# Fitting a nanobody to a DUF4387 protein

The surface we are looking at is a patch of short helices, the loop between them and a neighboring strand edge. It belongs to our target, a DUF4387 domain-containing protein from Alphaproteobacteria, and a nanobody covers it with its three CDR loops and some framework.

Here is the target: MAARPLREIADIVRSKNAGPFRITFDILCKEKANYELIRSSGAITPQTVAKAYGLPVSEISSFFEIDMANAIKITIKRPRAQGSSGEGDMYGCQQHVPLMNIQIPIA

And here is the starting nanobody: EVQLVESGGGLVQPGRSLTLSCAASGSFLDEYVYGWYRQAPGKQRELVAAINNGRTNYADSVKGRFTISRDNAKNSIYLQMNSLRPEDTALYYCARWNVLIPGEVYWGQGTQVTVSS

Modelled complex:
Amino acid sequence: MAARPLREIADIVRSKNAGPFRITFDILCKEKANYELIRSSGAITPQTVAKAYGLPVSEISSFFEIDMANAIKITIKRPRAQGSSGEGDMYGCQQHVPLMNIQIPIA
Amino acid sequence: EVQLVESGGGLVQPGRSLTLSCAASGSFLDEYVYGWYRQAPGKQRELVAAINNGRTNYADSVKGRFTISRDNAKNSIYLQMNSLRPEDTALYYCARWNVLIPGEVYWGQGTQVTVSS
Repeated sequence: MAARPLREIADIVRSKNAGPFRITFDILCKEKANYELIRSSGAITPQTVAKAYGLPVSEISSFFEIDMANAIKITIKRPRAQGSSGEGDMYGCQQHVPLMNIQIPIA
Repeated sequence: EVQLVESGGGLVQPGRSLTLSCAASGSFLDEYVYGWYRQAPGKQRELVAAINNGRTNYADSVKGRFTISRDNAKNSIYLQMNSLRPEDTALYYCARWNVLIPGEVYWGQGTQVTVSS
């Protein structure tokens, strides 16, 4: 009867740069049951993701629930203050941490 | 402290409708998700419907029959249950959690729905 972070339910949570001003996140599940738990919970929405990143919801440029692939794909506008020079993750892979920590209730 | 108080449960015949209400304390924040859960005898508690900022999600077993909604003026969450079936018989709980903060899910006391001839 507790909420658990997304990383404990999804099999893969990752991020990639989609050009200099966008980053794409993938939430991937091997098992349909885990995907449906995440999807039906209402915990992953444009609003909750925007809030997790400190962005207005208008900065969520796309949000797709891809049932056939047990996947949720999210693209956000990259915060302006972040440069690609000097980052430890050239593909923005470290930026998925706030998404991974979104709390999903588990019955 | 968060308080969630359910009402509207009862005994109804199959095929009929029922509306559950959940009076919530505090303000609706963007990071809050409200949900209706149910627990039938001998079964695990399961999510029925969830709402966050107008976006709704449903368990497959209730899609097309149940509608979750939120009334900001009354600080309340509703579950409209249409075309009720005996398998919808359960104790229904209102719940809230903050998606950004690790911690507890807040639950109401529950309201019983019994669908029987």

Numbering runs sequentially along each chain, not by an antibody scheme. Every structure and binding change here is a computational prediction, not an observation. Each variant is made from the best design so far, the working design, and compared with it. The changed residues are always the binder's.

## CDR2 and CDR3 around the helices

We begin with Arg55 to Asp in CDR2. The arginine lies against the target's Thr45, Pro46 and Phe63 and forms a salt bridge with Glu65. This variant shows far poorer predicted binding, and no reliable pose emerges. Probably a short, negative side chain both loses the packing and repels the glutamate.

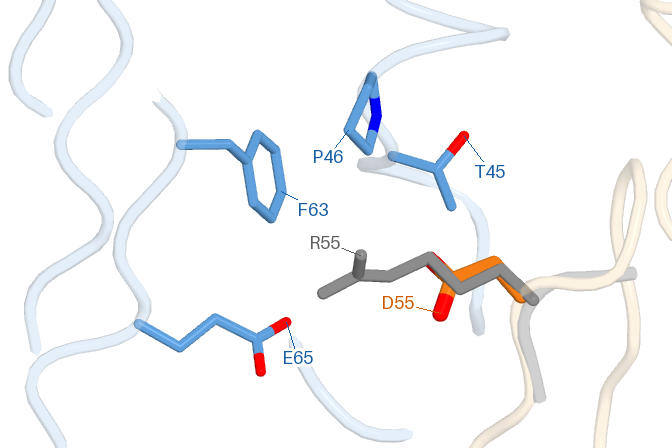
Arg55 to Asp is overlaid on the earlier pose, with the old side chain gray, the new one orange, and target Thr45, Pro46, Phe63 and Glu65 blue. These views use one predicted model apiece and draw its polar contacts as dashes; only those that persist from model to model count as bonds in the text.

In CDR3, we have Val99 to Ser. The valine rests on the target's Ala43, Thr48 and Ile102, with a backbone-to-backbone hydrogen bond to Gln103. From what the model says, serine likely diminishes binding greatly. The binder cannot be placed with confidence, which suggests that this largely nonpolar spot needs more than a small polar group.

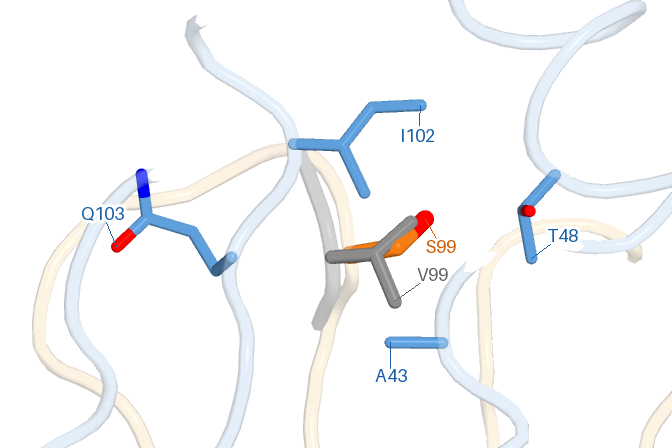
Val99 to Ser appears with target Ala43, Thr48, Ile102 and Gln103.

Now take Asn52 to Ser, where the CDR2 asparagine touches and hydrogen-bonds to the target's Thr45. With this change, binding is predicted to be roughly maintained. Serine bonds to the backbone of target Gly42 instead, so one polar contact may substitute for another. We keep the asparagine.

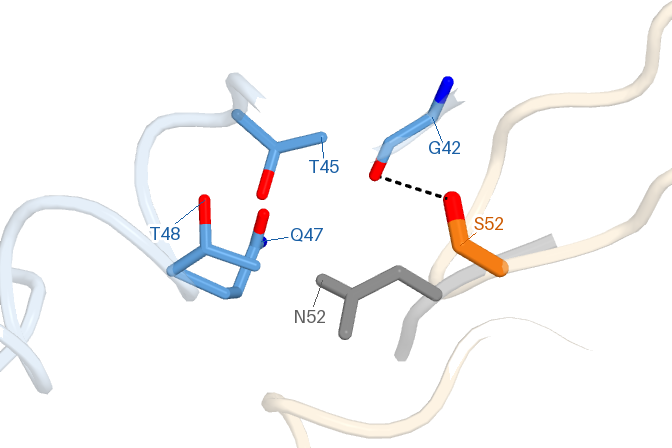
Asn52 to Ser is shown with target Gly42, Thr45, Gln47 and Thr48.

## CDR3 and the strand edge

Ile101 to Arg changes a residue that only grazes the target's Gln103. Next to the working design, this variant is predicted to bind far worse. It has no dependable pose, and so slight a contact does not explain the loss.

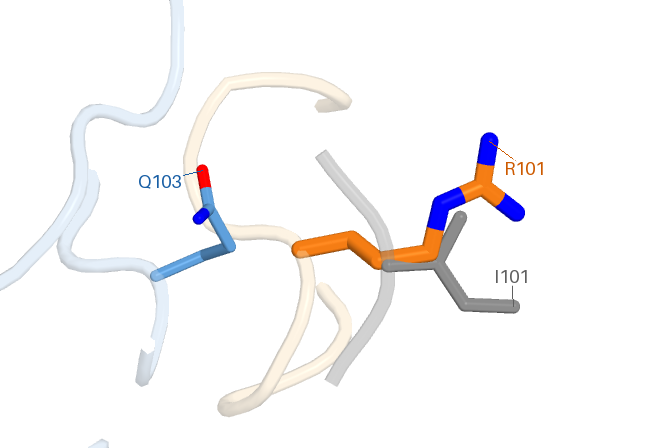
Ile101 to Arg is laid onto the earlier pose beside target Gln103.

Val99 to Phe takes us back to the valine over target Ala43, Thr48 and Ile102. This variant shows essentially unchanged binding in the model. Phenylalanine keeps the backbone bond to target Gln103 and trades Ala43 for Lys51, while binder Asn52 loses its hydrogen bond. Gains and losses may cancel, and valine stays.

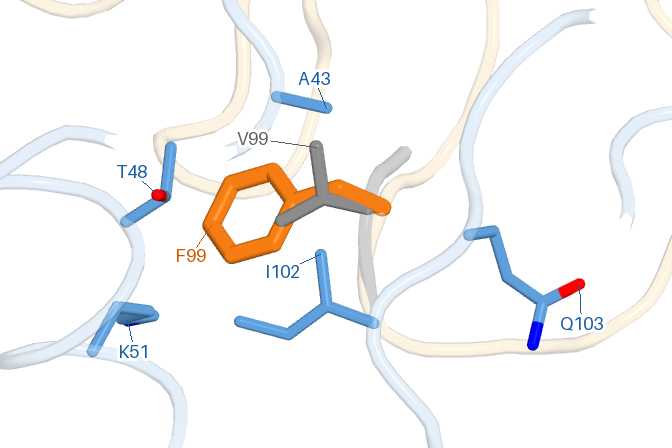
Val99 to Phe appears with target Ala43, Thr48, Lys51, Ile102 and Gln103.

What about Trp97 to Gln? The tryptophan covers the target's Ser41, Ala43 and Pro105 and hydrogen-bonds to the Gln103 backbone. The model says this likely weakens binding sharply, and it offers no trustworthy pose. Glutamine can still donate a hydrogen bond, so the missing nonpolar surface is the likelier problem.

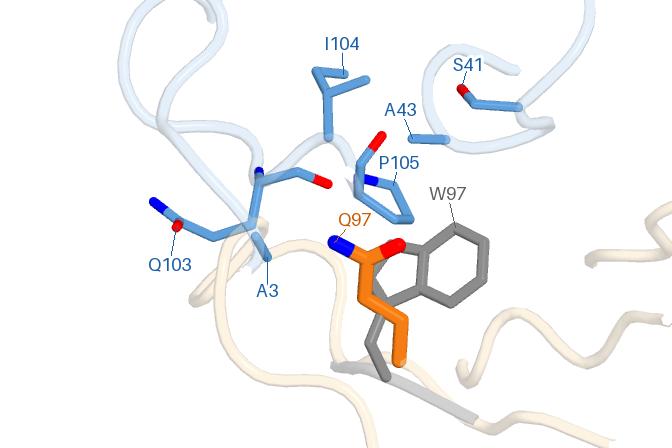
Trp97 to Gln is overlaid on the earlier pose near target Ser41, Ala43, Gln103 and Pro105.

Asn98 to Tyr and Gly103 to Ile come together. Both original residues brush the target's Gln103, and the glycine also brushes its Ala3. With both applied, computed binding is greatly reduced, and the pose is uncertain. Added bulk or lost glycine flexibility might distort the loop, but we cannot separate the changes.

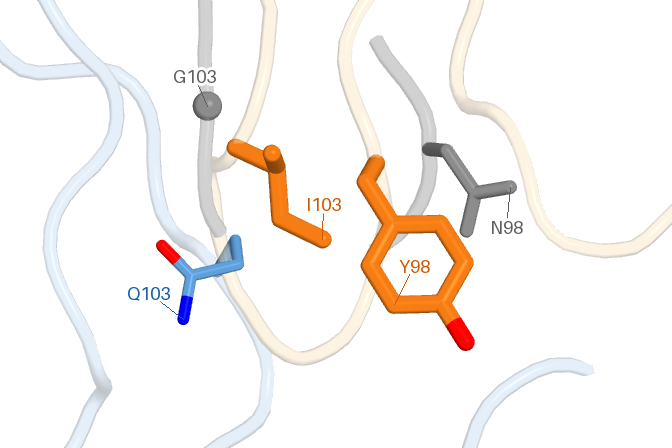
Asn98 to Tyr and Gly103 to Ile are laid onto the earlier pose by target Gln103.

Leu100 to Gln replaces a side chain that leans on the target's Lys51 and Ala52. Against the working design, this variant is expected to bind much worse, and it finds no convincing placement. The two side chains are similar in size, so this helical patch probably prefers a nonpolar partner.

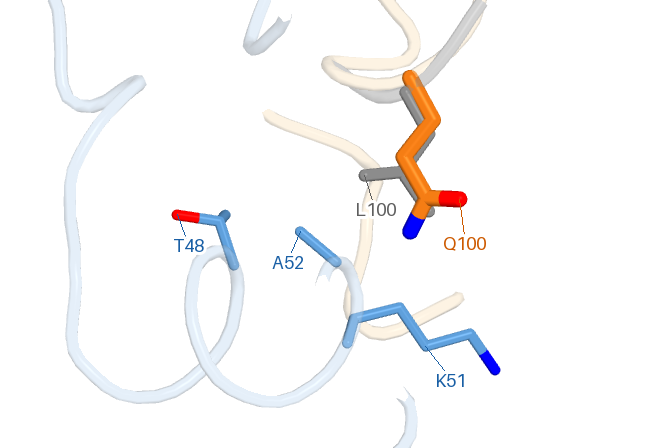
Leu100 to Gln is shown with target Thr48, Lys51 and Ala52.

## CDR1 alongside CDR3

In CDR1, Val33 to Trp enlarges a residue sitting on the target's Gly42. The variant shows poorer predicted binding. The nanobody adopts a different pose, with tryptophan against target Asn17, Gly19 and Pro20 and hydrogen-bonded to the Gly19 backbone. The ring may simply not fit the original site.

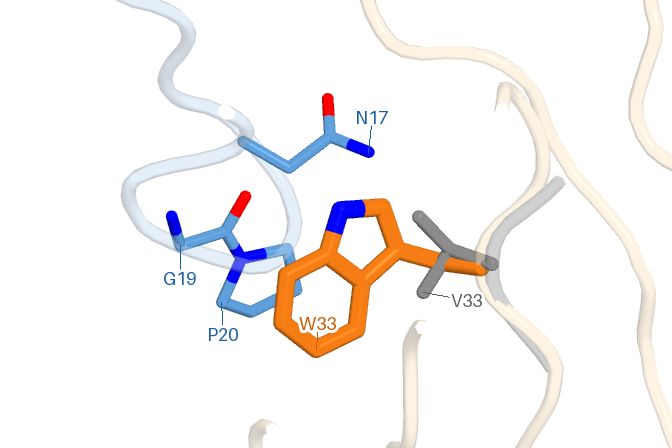
Val33 to Trp appears by target Asn17, Gly19 and Pro20, with the old binder laid onto the new pose.

Ile101 to His revisits the CDR3 residue that skims target Gln103. According to the model, it likely diminishes binding a great deal, leaving no clear pose. Contacts again explain little. Since histidine and arginine are both more polar, perhaps isoleucine supports the loop's own shape.

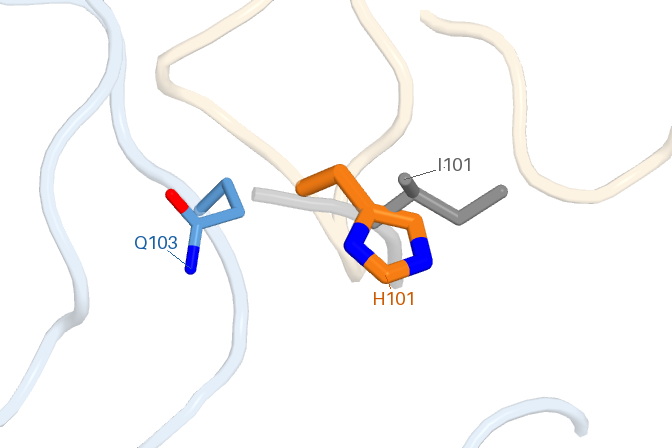
Ile101 to His is overlaid on the earlier pose next to target Gln103.

Val33 to Tyr puts a different ring where valine meets target Gly42. With it, predicted binding is much reduced, and the model cannot settle on a placement. As with tryptophan, crowding against the target's loop is a plausible cause.

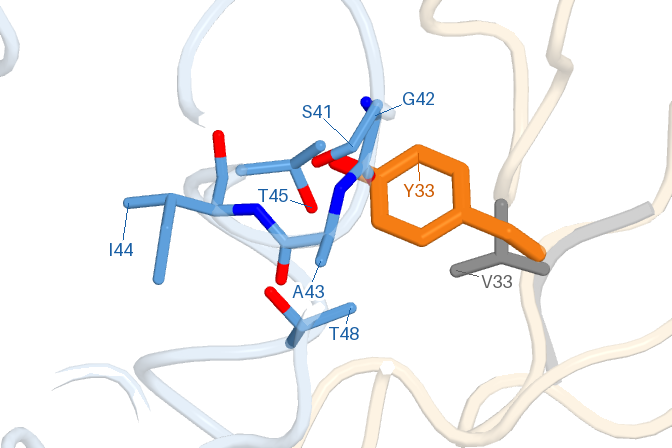
Val33 to Tyr is laid onto the earlier pose along target Ser41 through Thr45 and Thr48.

Val99 to Ile adds one carbon at the contact with target Ala43, Thr48 and Ile102. Next to the working design, this variant is computed to bind far worse. The local contacts survive, but binder Leu47 leaves target Ser40, binder Arg55 leaves Phe63, and binder Asn52 loses its bond to Thr45. Phenylalanine is tolerated, so size alone is no explanation. Isoleucine's shape may nudge the binder out of register.

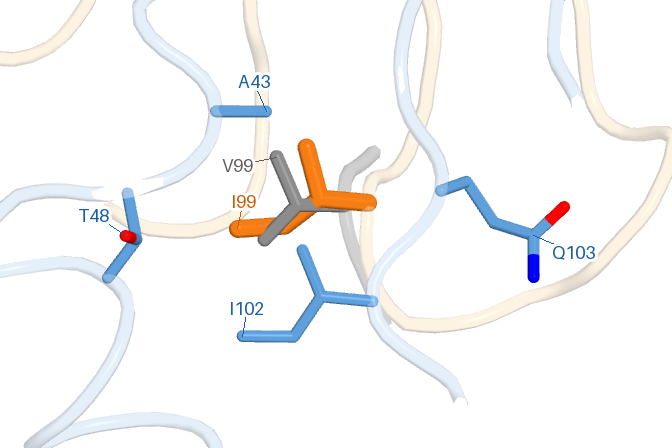
Val99 to Ile is shown with target Ala43, Thr48, Ile102 and Gln103.

Leu29 to Ser changes a CDR1 residue with no consistent target contact. This variant shows better predicted binding and becomes the working design. Serine only grazes target Lys51. Binder Asp30 gains target Gln47, while binder Trp97 gives up Ser41 and its Gln103 bond and reaches Met1 and Ala2. The benefit may be indirect, through how the loops settle.

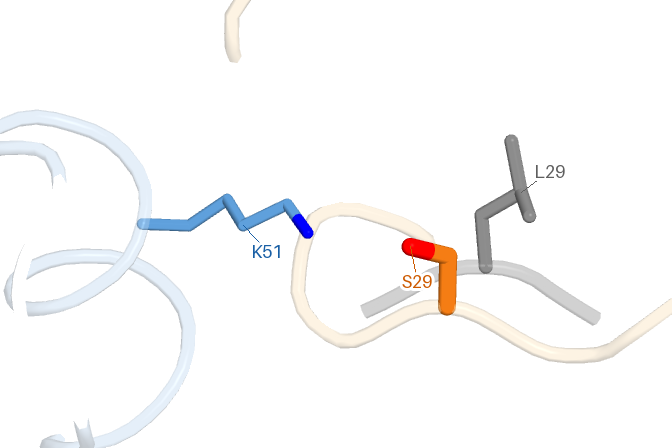
Leu29 to Ser appears beside target Lys51.

On that background comes Trp97 to Leu, with the tryptophan now against target Met1, Ala2, Ala3 and Pro105. From what the model says, this likely enhances binding, and we carry it forward. The pose shifts, leaving leucine on target Ala2. Binder Ser29 now hydrogen-bonds to target Lys51, and binder Tyr37 to the Ala2 backbone. Perhaps a smaller side chain allows this reseating provided that, unlike glutamine, it stays nonpolar.

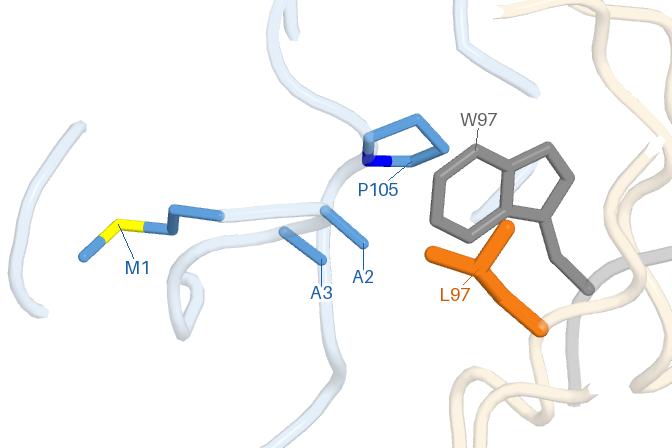
Trp97 to Leu is shown with target Met1, Ala2, Ala3 and Pro105.

## The loop between the helices

Asn52 to Phe replaces an asparagine that now rests on target Gly42 and bonds to its backbone. With this applied, binding is predicted to fall steeply, and no reliable pose remains. Unlike asparagine or serine, the bulky ring cannot make that hydrogen bond, and it probably crowds the loop.

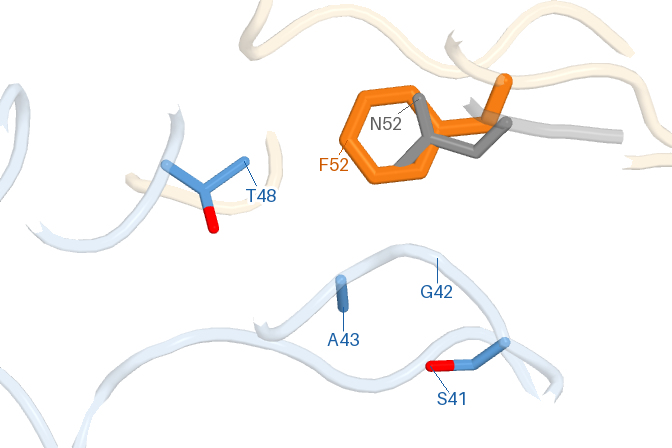
Asn52 to Phe appears with target Ser41, Gly42, Ala43 and Thr48.

Asn53 to Asp arrives with Tyr58 to Ile. The asparagine lightly touches target Gly42, Thr45 and Thr48, while the tyrosine has no lasting target contact. Compared with the working design, this variant is predicted to bind better, so both changes stay. Aspartate merely brushes target Thr45 and Gln47, and isoleucine makes no steady contact. Binder Val33 regains target Gly42, and binder Arg55 regains Thr45 and moves away from the target's positive Arg39. That may ease repulsion, though neither change can claim the credit alone.

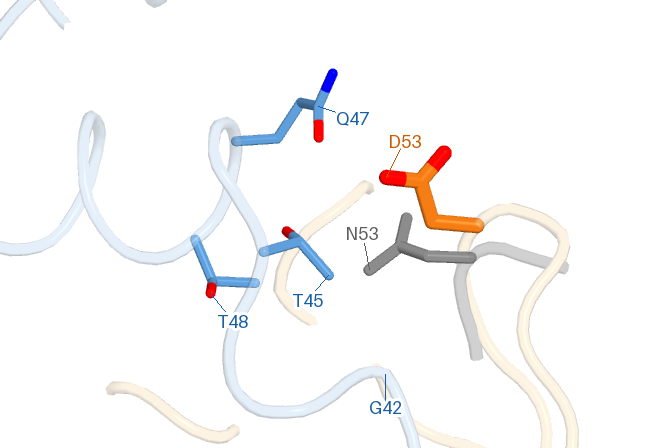
Asn53 to Asp is shown with target Gly42, Thr45, Gln47 and Thr48.

Now consider Arg55 to Gln with Leu100 to Gln. The arginine pairs with target Glu65, bonds to the Arg39 backbone and lies on Gly42 and Thr45; the leucine covers target Lys51, Ala52 and Ile102. This variant shows far poorer modelled binding. Binder Gln55 only skims target Thr45, while binder Gln100 keeps Ala52 and bonds to the Thr48 backbone. That bond apparently cannot repay the lost salt bridge and packing, though each change's share is unknown.

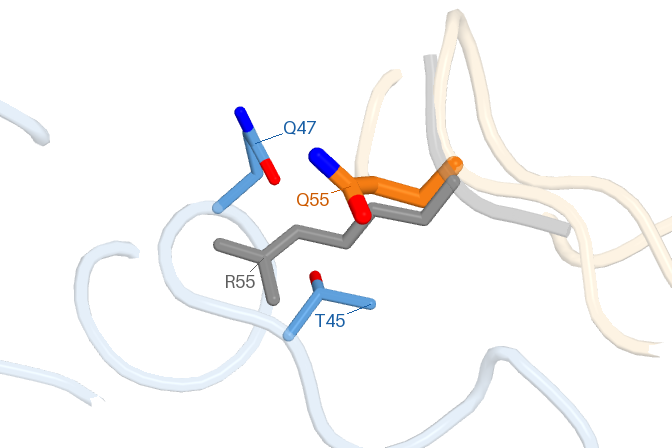
Arg55 to Gln appears by target Thr45 and Gln47, with the old binder laid onto the new pose.

## The whole interface

The best design overall carries Leu29 to Ser, Asn53 to Asp, Tyr58 to Ile and Trp97 to Leu. It has a confidently modelled interface and is predicted to bind far better than the start.

Here is its sequence: EVQLVESGGGLVQPGRSLTLSCAASGSFSDEYVYGWYRQAPGKQRELVAAINDGRTNIADSVKGRFTISRDNAKNSIYLQMNSLRPEDTALYYCARLNVLIPGEVYWGQGTQVTVSS

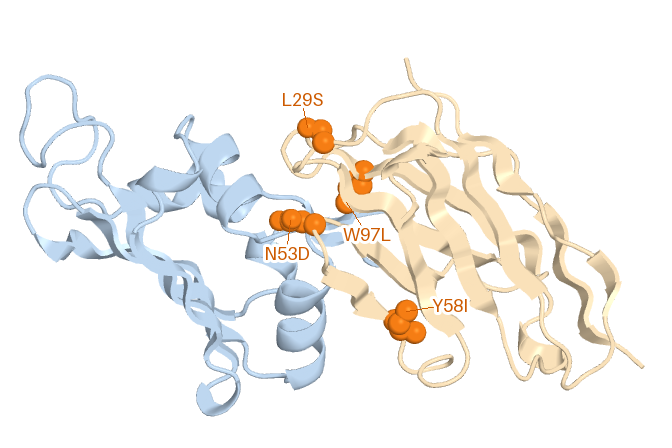
The final complex shows the target in pale blue and the binder in pale orange, with side chains that differ from the start as orange spheres.

So what does this target want? In the binder's CDR2, the predictions favor arginine at 55, reaching target Glu65, and a small hydrogen-bonding residue at 52, against the target's Gly42 loop. Asp53 and Ile58 are supported only as a pair. In CDR1, they favor a compact valine at 33 and serine at 29, which can bond to target Lys51.

In CDR3, they favor nonpolar side chains of the appropriate shape: leucine at 97 by target Pro105, valine or phenylalanine at 99 with its backbone bonded to target Gln103, leucine at 100 on the helix, and isoleucine retained at 101. They argue against large rings at 33 and 52, polar replacements at 97 and 99 through 101, isoleucine at 99, enlarging 98 and 103 together, and giving up the positive charge at 55.